The target was a bacterial DUF7661 domain-containing protein, possibly just one domain of it: MKLDVFGTRVEVTNRNGEWLVFYSGPDGKKRKAEDILIPNHILQNEVISYVGDLCHEWATPEKSEVKVVE

The starting binder was a 123-residue nanobody: DVQLVESGGGLVQPGGSLRLSCAASGFTFSDYVMSWFRQAPGKEREFIGAIFSGTGRRYYADSEKGRFTISRDNSKNTLYLQMNSLRPEDTAVYYCAAQRQSRAGGSVAEYYWGQGTLVTVSS

Predicted starting complex, target first:
Amino acid sequence: MKLDVFGTRVEVTNRNGEWLVFYSGPDGKKRKAEDILIPNHILQNEVISYVGDLCHEWATPEKSEVKVVE
Amino acid sequence: DVQLVESGGGLVQPGGSLRLSCAASGFTFSDYVMSWFRQAPGKEREFIGAIFSGTGRRYYADSEKGRFTISRDNSKNTLYLQMNSLRPEDTAVYYCAAQRQSRAGGSVAEYYWGQGTLVTVSS
């Protein structure tokens, strides 16, 4: 799942019950988002909300939403 | 510097209630999402719930189903877990955890654990 989190591109995947989060650069390079840890028992339908809450300080008046991309 | 100290554990009968506390120091409490986990003997550590500062939103593991309520008091730097309708399978060491809410552009993870408080549910 690819997200636009207040203007920053983030990819969230689940592997064997573990949530993995990556920052995506404009050049296509990914790096593990060590500052975004999602507990394994967070439900799939709550992940977007959880990421938004964890990254709440990223929001600006111009970039105030968390959106699914692609 | 960082300390998370759980308290309020003990022996309780099935059907009983307990309220756990986690006293935090060494960091700005309102900047952190606070969580409870537990670990029963021979099992992996299990997420119970989390509560955010700012948004105030609460998240719970599906297995808890409204028996447990997480809350926080930022003026006292304290996290709480109210546990009702306790069952023998709730016997575990309960851990407080803190994660720094992320800053723009990403940062190094800041994640801290308490030492745990034992809850025993037995007749």

The site combined a helical surface of the target, from E46 to W58, with loop residues between E34 and L43. The nanobody's CDR2 lay against the helical part, with F52 on target Y50, D53 and L54, R57 in a salt bridge with D53, and Y59 beside S49 and Y50. Framework residues F47, A61 and D62 met the target loop from P39 to L43, while CDR3 reached from target E34, D35 and L37 across to E57 and W58. Numbering is sequential along each chain and follows no antibody scheme.

All structures and effects on binding here were computed from structure prediction, and none was measured. Each trial mutated the parent, meaning the best design up to that point, and was compared with it.

The first trial, V33W in CDR1, was predicted to bind far worse. The valine had only grazed target Y50 and L54, and with tryptophan there the nanobody could no longer be placed reliably. A light contact need not mean spare room, and the indole was probably too large to fit against the helix.

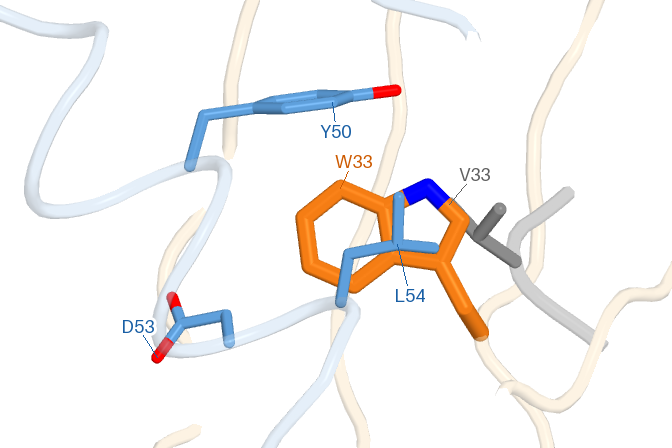
V33W is shown with the old side chain in gray, the new one in orange and target Y50, D53 and L54 in blue. In every panel, a dashed line is a polar contact in that particular model; the discussion ignores those that don't recur across predictions.

G106N, in CDR3, left predicted binding about the same. The glycine had sat loosely by target Y23, D35 and W58, whereas the asparagine hydrogen-bonded to target R31. Nearby, binder S107 traded its backbone hydrogen bond to target D35 for packing, and binder A109 came off E34. The gains and losses may have cancelled, and the mutation was not kept.

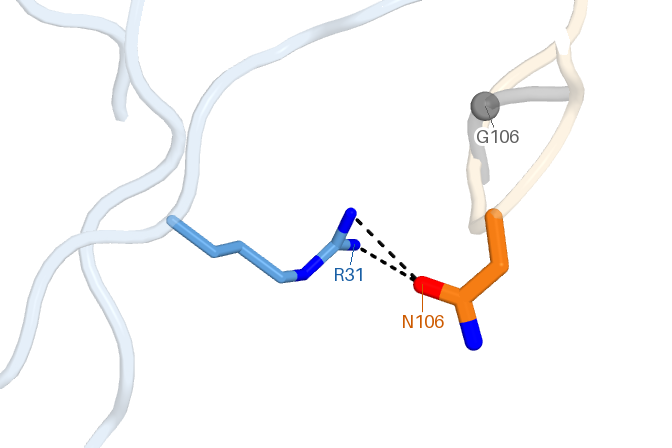
G106N is shown with target R31, the old binder laid onto the new pose.

For A50K+F52T+S102G, the predicted effect was strongly negative. In the parent's CDR2, A50 had lain at the edge of target Y50 and F52 had covered the helix, while S102 in CDR3 had hydrogen-bonded to target D35, L54 and W58. The variant had no dependable binding mode. Crowding by the lysine, loss of the ring or a looser CDR3 could each have contributed.

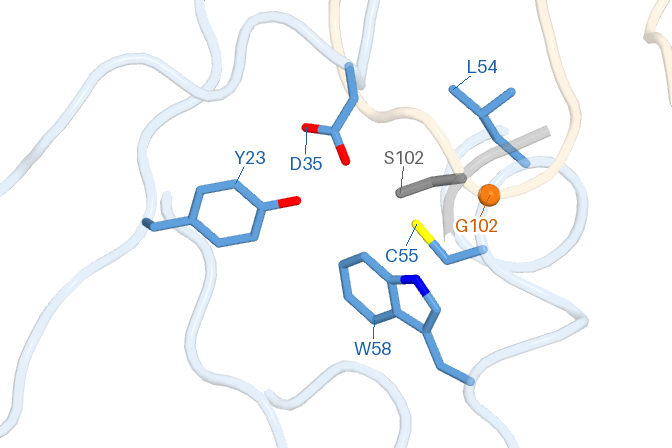
S102G is shown with target Y23, D35, L54, C55 and W58, the variant laid onto the earlier design's pose.

The CDR3 combination S102P+A104G+A109L was predicted to bind about as well as the parent. Proline gave up the serine's side-chain hydrogen bonds but rested against target D35, I36, L54 and W58. Binder residue 104 exchanged contact with W58 for a backbone hydrogen bond to D35, and L109 paired its backbone with target E34 and leaned on D35. Against that, binder R100 lost its salt bridge to E57, and Q99 loosened its hold on target L37 and L54. It looked like an even trade, and the parent stayed.

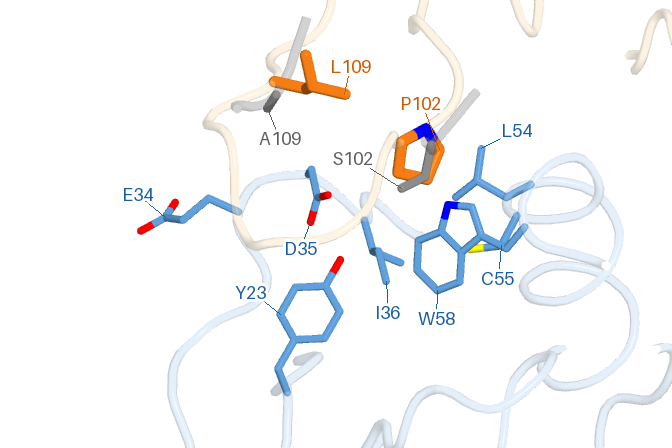
S102P and A109L are shown among target Y23, E34, D35, I36, L54, C55 and W58.

With V108Y, also in CDR3, the predicted effect was neutral. Valine and tyrosine alike only brushed target D35, so the larger ring found nothing new to cover. Hydrogen bonds from binder Q99 to the target L37 backbone and from the S102 backbone to target W58 dropped out at no evident cost.

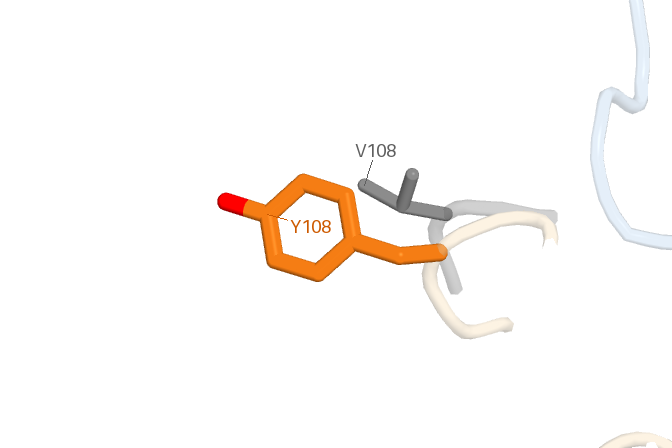
V108Y is shown with no target residue close enough to be drawn.

V33I was predicted to bind worse. Isoleucine kept the faint contact with target L54 but not the one with Y50. In CDR3, Q101 and A109 gained contacts while Q99 lost some to target L37 and L54, and binder T55 left H56. These mixed changes gave no clear cause, though together with V33W they suggested little tolerance for extra bulk here.

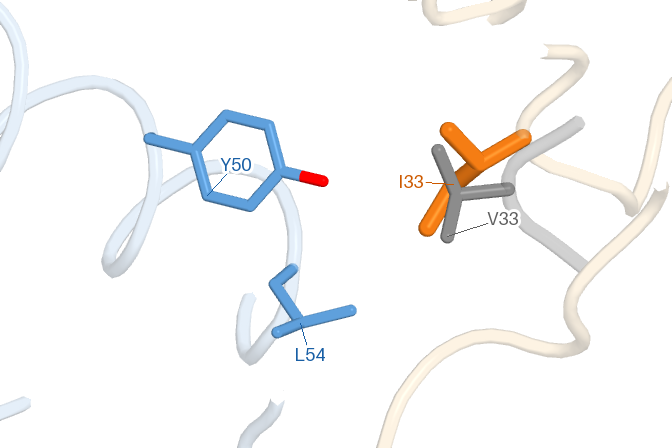
V33I is shown beside target Y50 and L54.

The predicted effect of Y59N, in CDR2, was negative. The tyrosine had lain against target I42, E46, S49 and Y50, with hydrogen bonds to S49, D53 and the helix backbone, and without it the complex was modelled only uncertainly. Asparagine can hydrogen-bond too, but it presumably lacked the reach and the broad face of the ring.

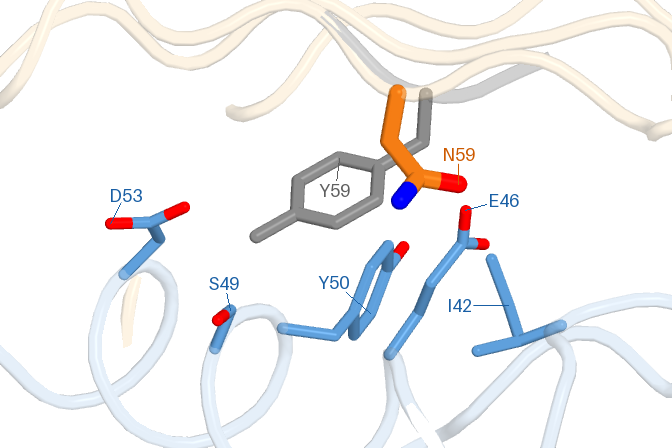
Y59N is shown with target I42, E46, S49, Y50 and D53.

F52N made little difference to predicted binding. The phenylalanine's contacts with target Y50 and L54 went, but the asparagine stayed against D53 and hydrogen-bonded to it. Binder V33 and Q99 took up contact with target Y50, while binder T55 let go of D53 and H56. The ring thus appeared replaceable when other contacts compensated, though the parent retained F52.

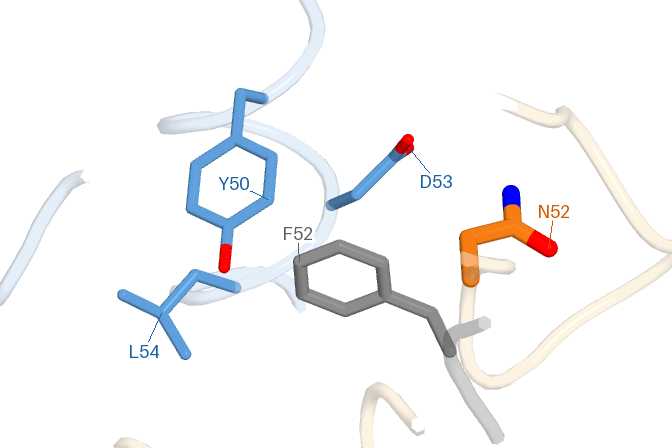
F52N is shown against target Y50, D53 and L54.

G106H was predicted to bind much like the parent. The histidine merely skimmed target D35, and the binder lost the R100 salt bridge to E57 along with hydrogen bonds from Q99 and S107. The contacts did not explain why this cost so little. Glycine stayed, since neither replacement had offered an advantage.

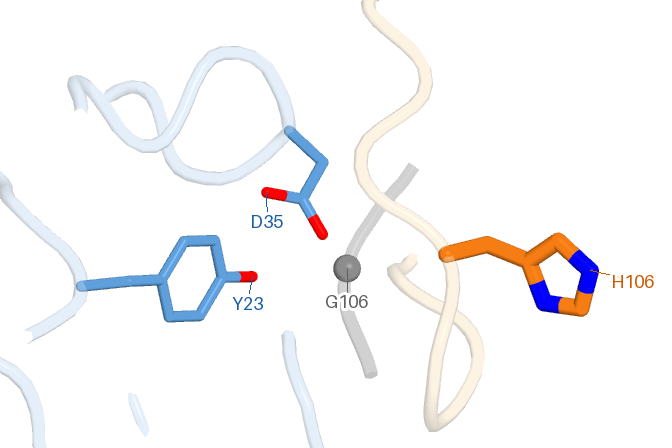
G106H is shown near target Y23 and D35.

Y59L was predicted to bind worse. Leucine kept some of the tyrosine's hydrophobic character but had no hydroxyl for target S49 and D53, and the nanobody's placement again became uncertain. Taken with Y59N, this suggested that the position needed packing and hydrogen bonding from the same side chain.

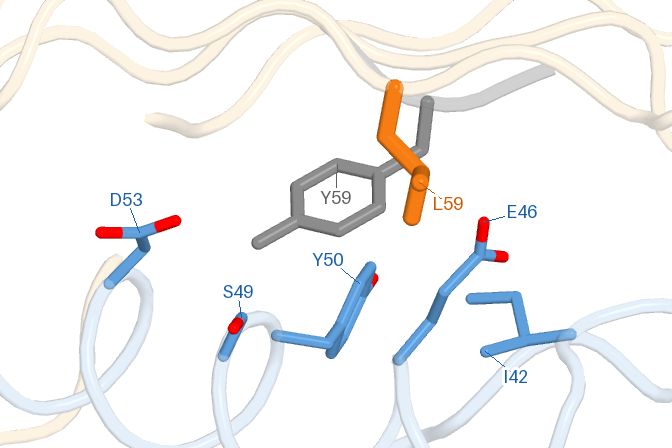
Y59L is shown with target I42, E46, S49, Y50 and D53.

F52Y+G106I+S107L had a large negative predicted effect. It added a hydroxyl to the ring lying on target Y50, D53 and L54, and put two bulky side chains where CDR3 ran past target D35, to which the S107 backbone had been bonded. No trustworthy arrangement of the complex emerged, and the loss could not be assigned to any one mutation.

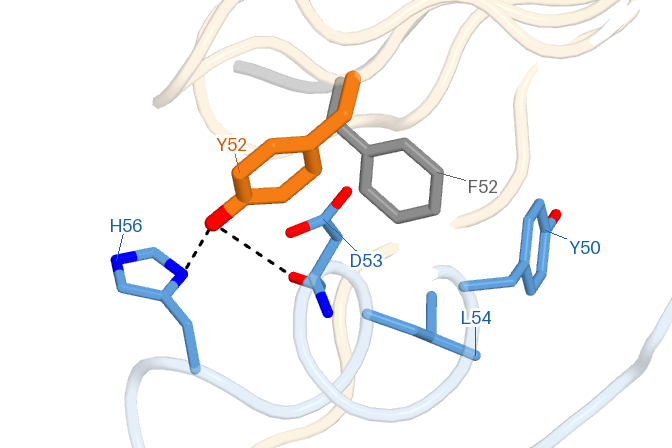
F52Y is shown beside target Y50, D53, L54 and H56.

G105P, in CDR3, was predicted to bind better and became the new parent. Where glycine had hardly reached target R31 and W58, the proline ring settled against T8, Y23 and W58. The neighbouring G106 backbone gained hydrogen bonds to target Y23 and D35, although Q99 lost contacts with L37 and L54. Proline sits well on aromatic rings, and it may also have stiffened the loop in a useful shape.

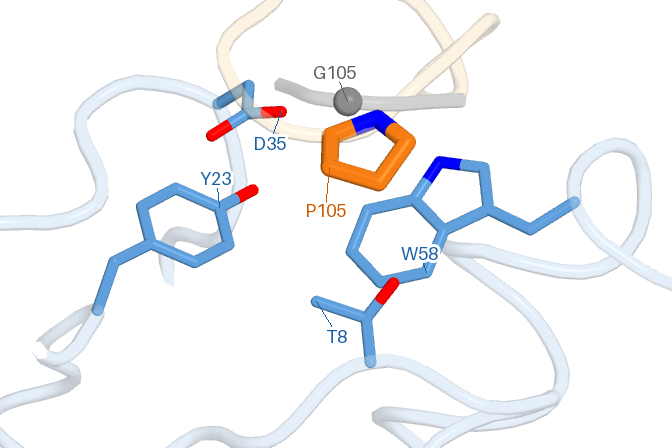
G105P is shown with target T8, Y23, D35 and W58.

On that parent, Q101V had a positive predicted effect and was carried forward too. This CDR3 glutamine had made only glancing contact with target D53 and L54, whereas valine nestled against L54, H56 and E57, with no changes elsewhere. A compact, branched hydrophobe probably matched that part of the helix better than a long, flexible amide.

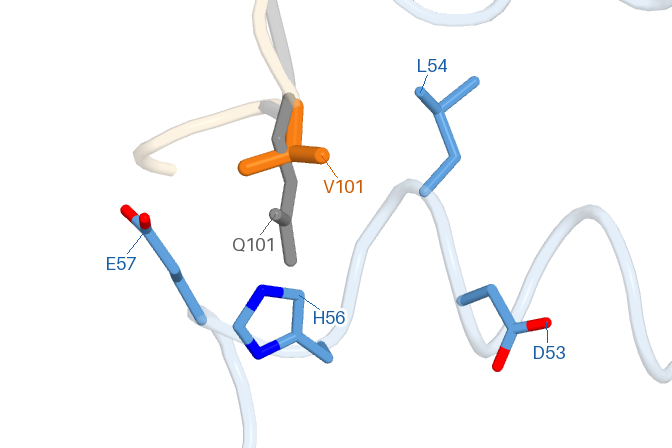
Q101V is shown with target D53, L54, H56 and E57.

Adding R58A+S102P+A109L gave a design predicted to bind better, which took over as parent. P102 lay against target D35, L54 and W58 and retained a backbone hydrogen bond to W58. Binder residue 109 moved from target E34 to L37, a natural partner for leucine, and framework D62 gained contact with target H41. Binder position 58, in CDR2, had no consistent contact before or after. S102P and A109L had been part of a neutral combination earlier, but both the parent and the third mutation now differed, so the credit could not be divided.

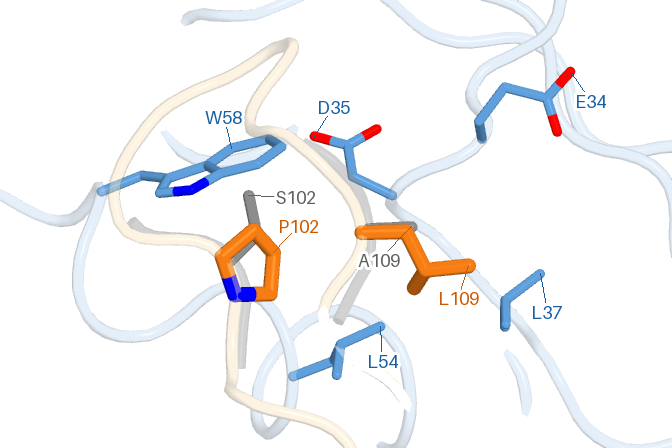
S102P and A109L are shown with target E34, D35, L37, L54 and W58.

V33Y+F52L+S107K was predicted to bind far worse. Binder V33 and F52 had both faced target Y50 and L54, and the S107 backbone had bonded to D35, but the variant could not be positioned with any certainty. An oversized ring at 33 would be consistent with V33W, although the other two mutations may have shared the blame.

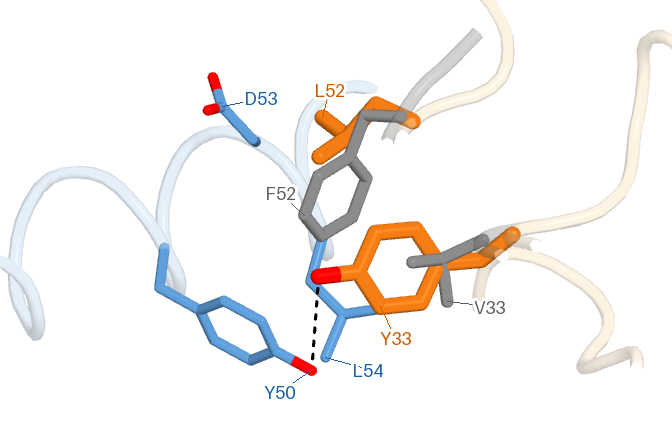
F52L and V33Y are shown against target Y50, D53 and L54.

For P105V the predicted effect was negative, so proline stayed. Valine met the same target residues, T8, Y23 and W58, and the only contact lost was between framework D62 and target H41. The local contacts therefore explained little. Since both glycine and valine fared worse here, proline's constrained backbone or its exact ring shape probably mattered.

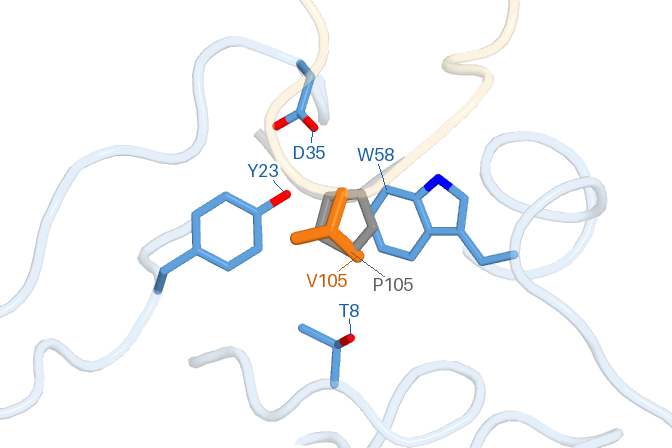
P105V is shown with target T8, Y23, D35 and W58.

V33A+T55S+A104G came out with a strongly negative predicted effect. Binder S55 and the G104 backbone formed hydrogen bonds to target D53 and D35 respectively, while A33 lost the valine's slight contact with Y50. Framework D62 lost its backbone pairing and packing with target H41, which F47 and A61 now touched, and Q99 lost its bond to the target D35 backbone. The new hydrogen bonds evidently did not compensate, but no single mutation could be held responsible.

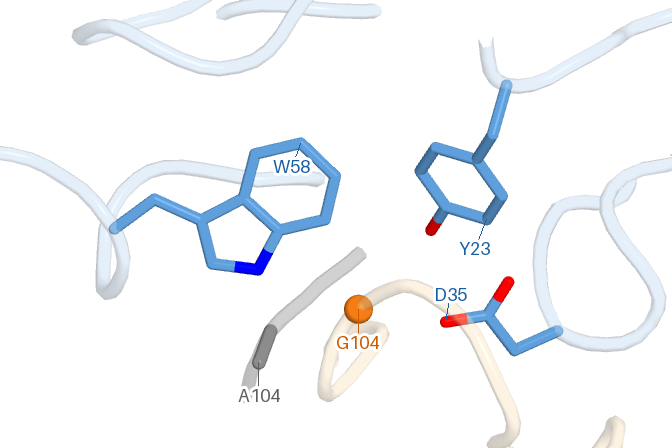
A104G is shown with target Y23, D35 and W58, the old binder laid onto the new pose.

Y59L, repeated on the current parent, was predicted to bind far worse. This time the leucine could be seen resting on target E46 and Y50, without the tyrosine's contacts to I42 and S49 or any of its hydrogen bonds. Binder D62, Q99 and V101 also lost packing against target H41, L37 and L54 respectively, which suggested that Y59 helped seat the whole interface.

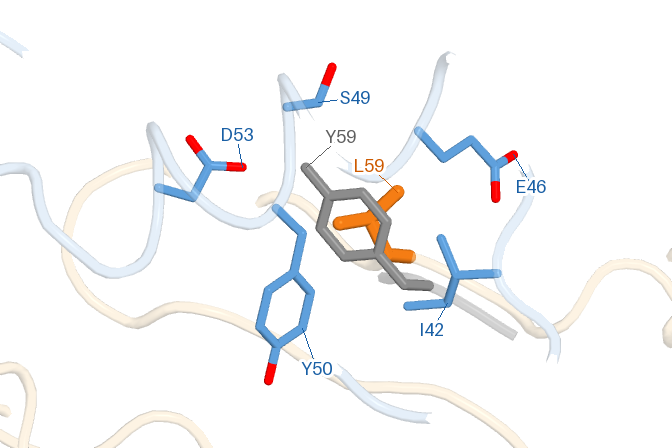
Y59L is shown among target I42, E46, S49, Y50 and D53.

The best design overall carried R58A+Q101V+S102P+G105P+A109L, had a confidently modelled interface and was predicted to bind far better than the start: DVQLVESGGGLVQPGGSLRLSCAASGFTFSDYVMSWFRQAPGKEREFIGAIFSGTGRAYYADSEKGRFTISRDNSKNTLYLQMNSLRPEDTAVYYCAAQRVPRAPGSVLEYYWGQGTLVTVSS

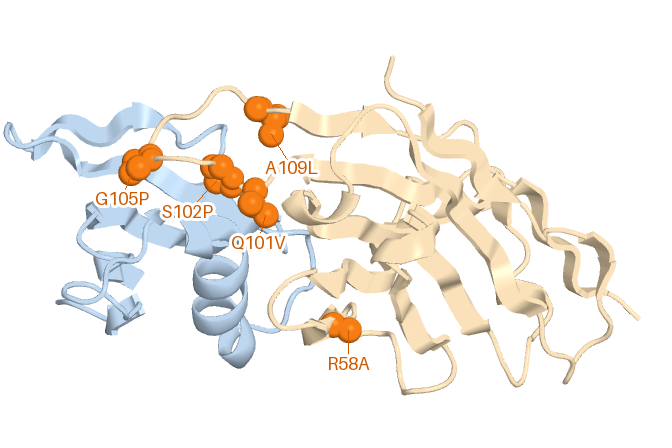
The whole final complex is shown with the target in pale blue, the binder in pale orange and the side chains that differ from the start as orange spheres.

Against this target, the predictions favored a tyrosine at binder position 59, packing along the helix while hydrogen-bonding to target S49 and D53. In the best design it was flanked by the R57 salt bridge to D53 and by framework F47 and D62 on the target loop around H41, though those three were never mutated. Binder position 52 accepted either phenylalanine or a hydrogen-bonding asparagine.

In CDR3, the predictions favored compact nonpolar side chains: valine at 101 against target L54, H56 and E57, and proline at 105 against T8, Y23 and W58. Proline at 102 by target W58 and leucine at 109 on L37 were supported only as a group with R58A. Target D35 was served by hydrogen bonds from the loop's backbone, and larger side chains at 106 or 108 alone brought no predicted gain. The changes to avoid were replacing binder Y59 or P105 and enlarging V33. Every variant that altered that valine was predicted to bind worse, however slight its contacts looked.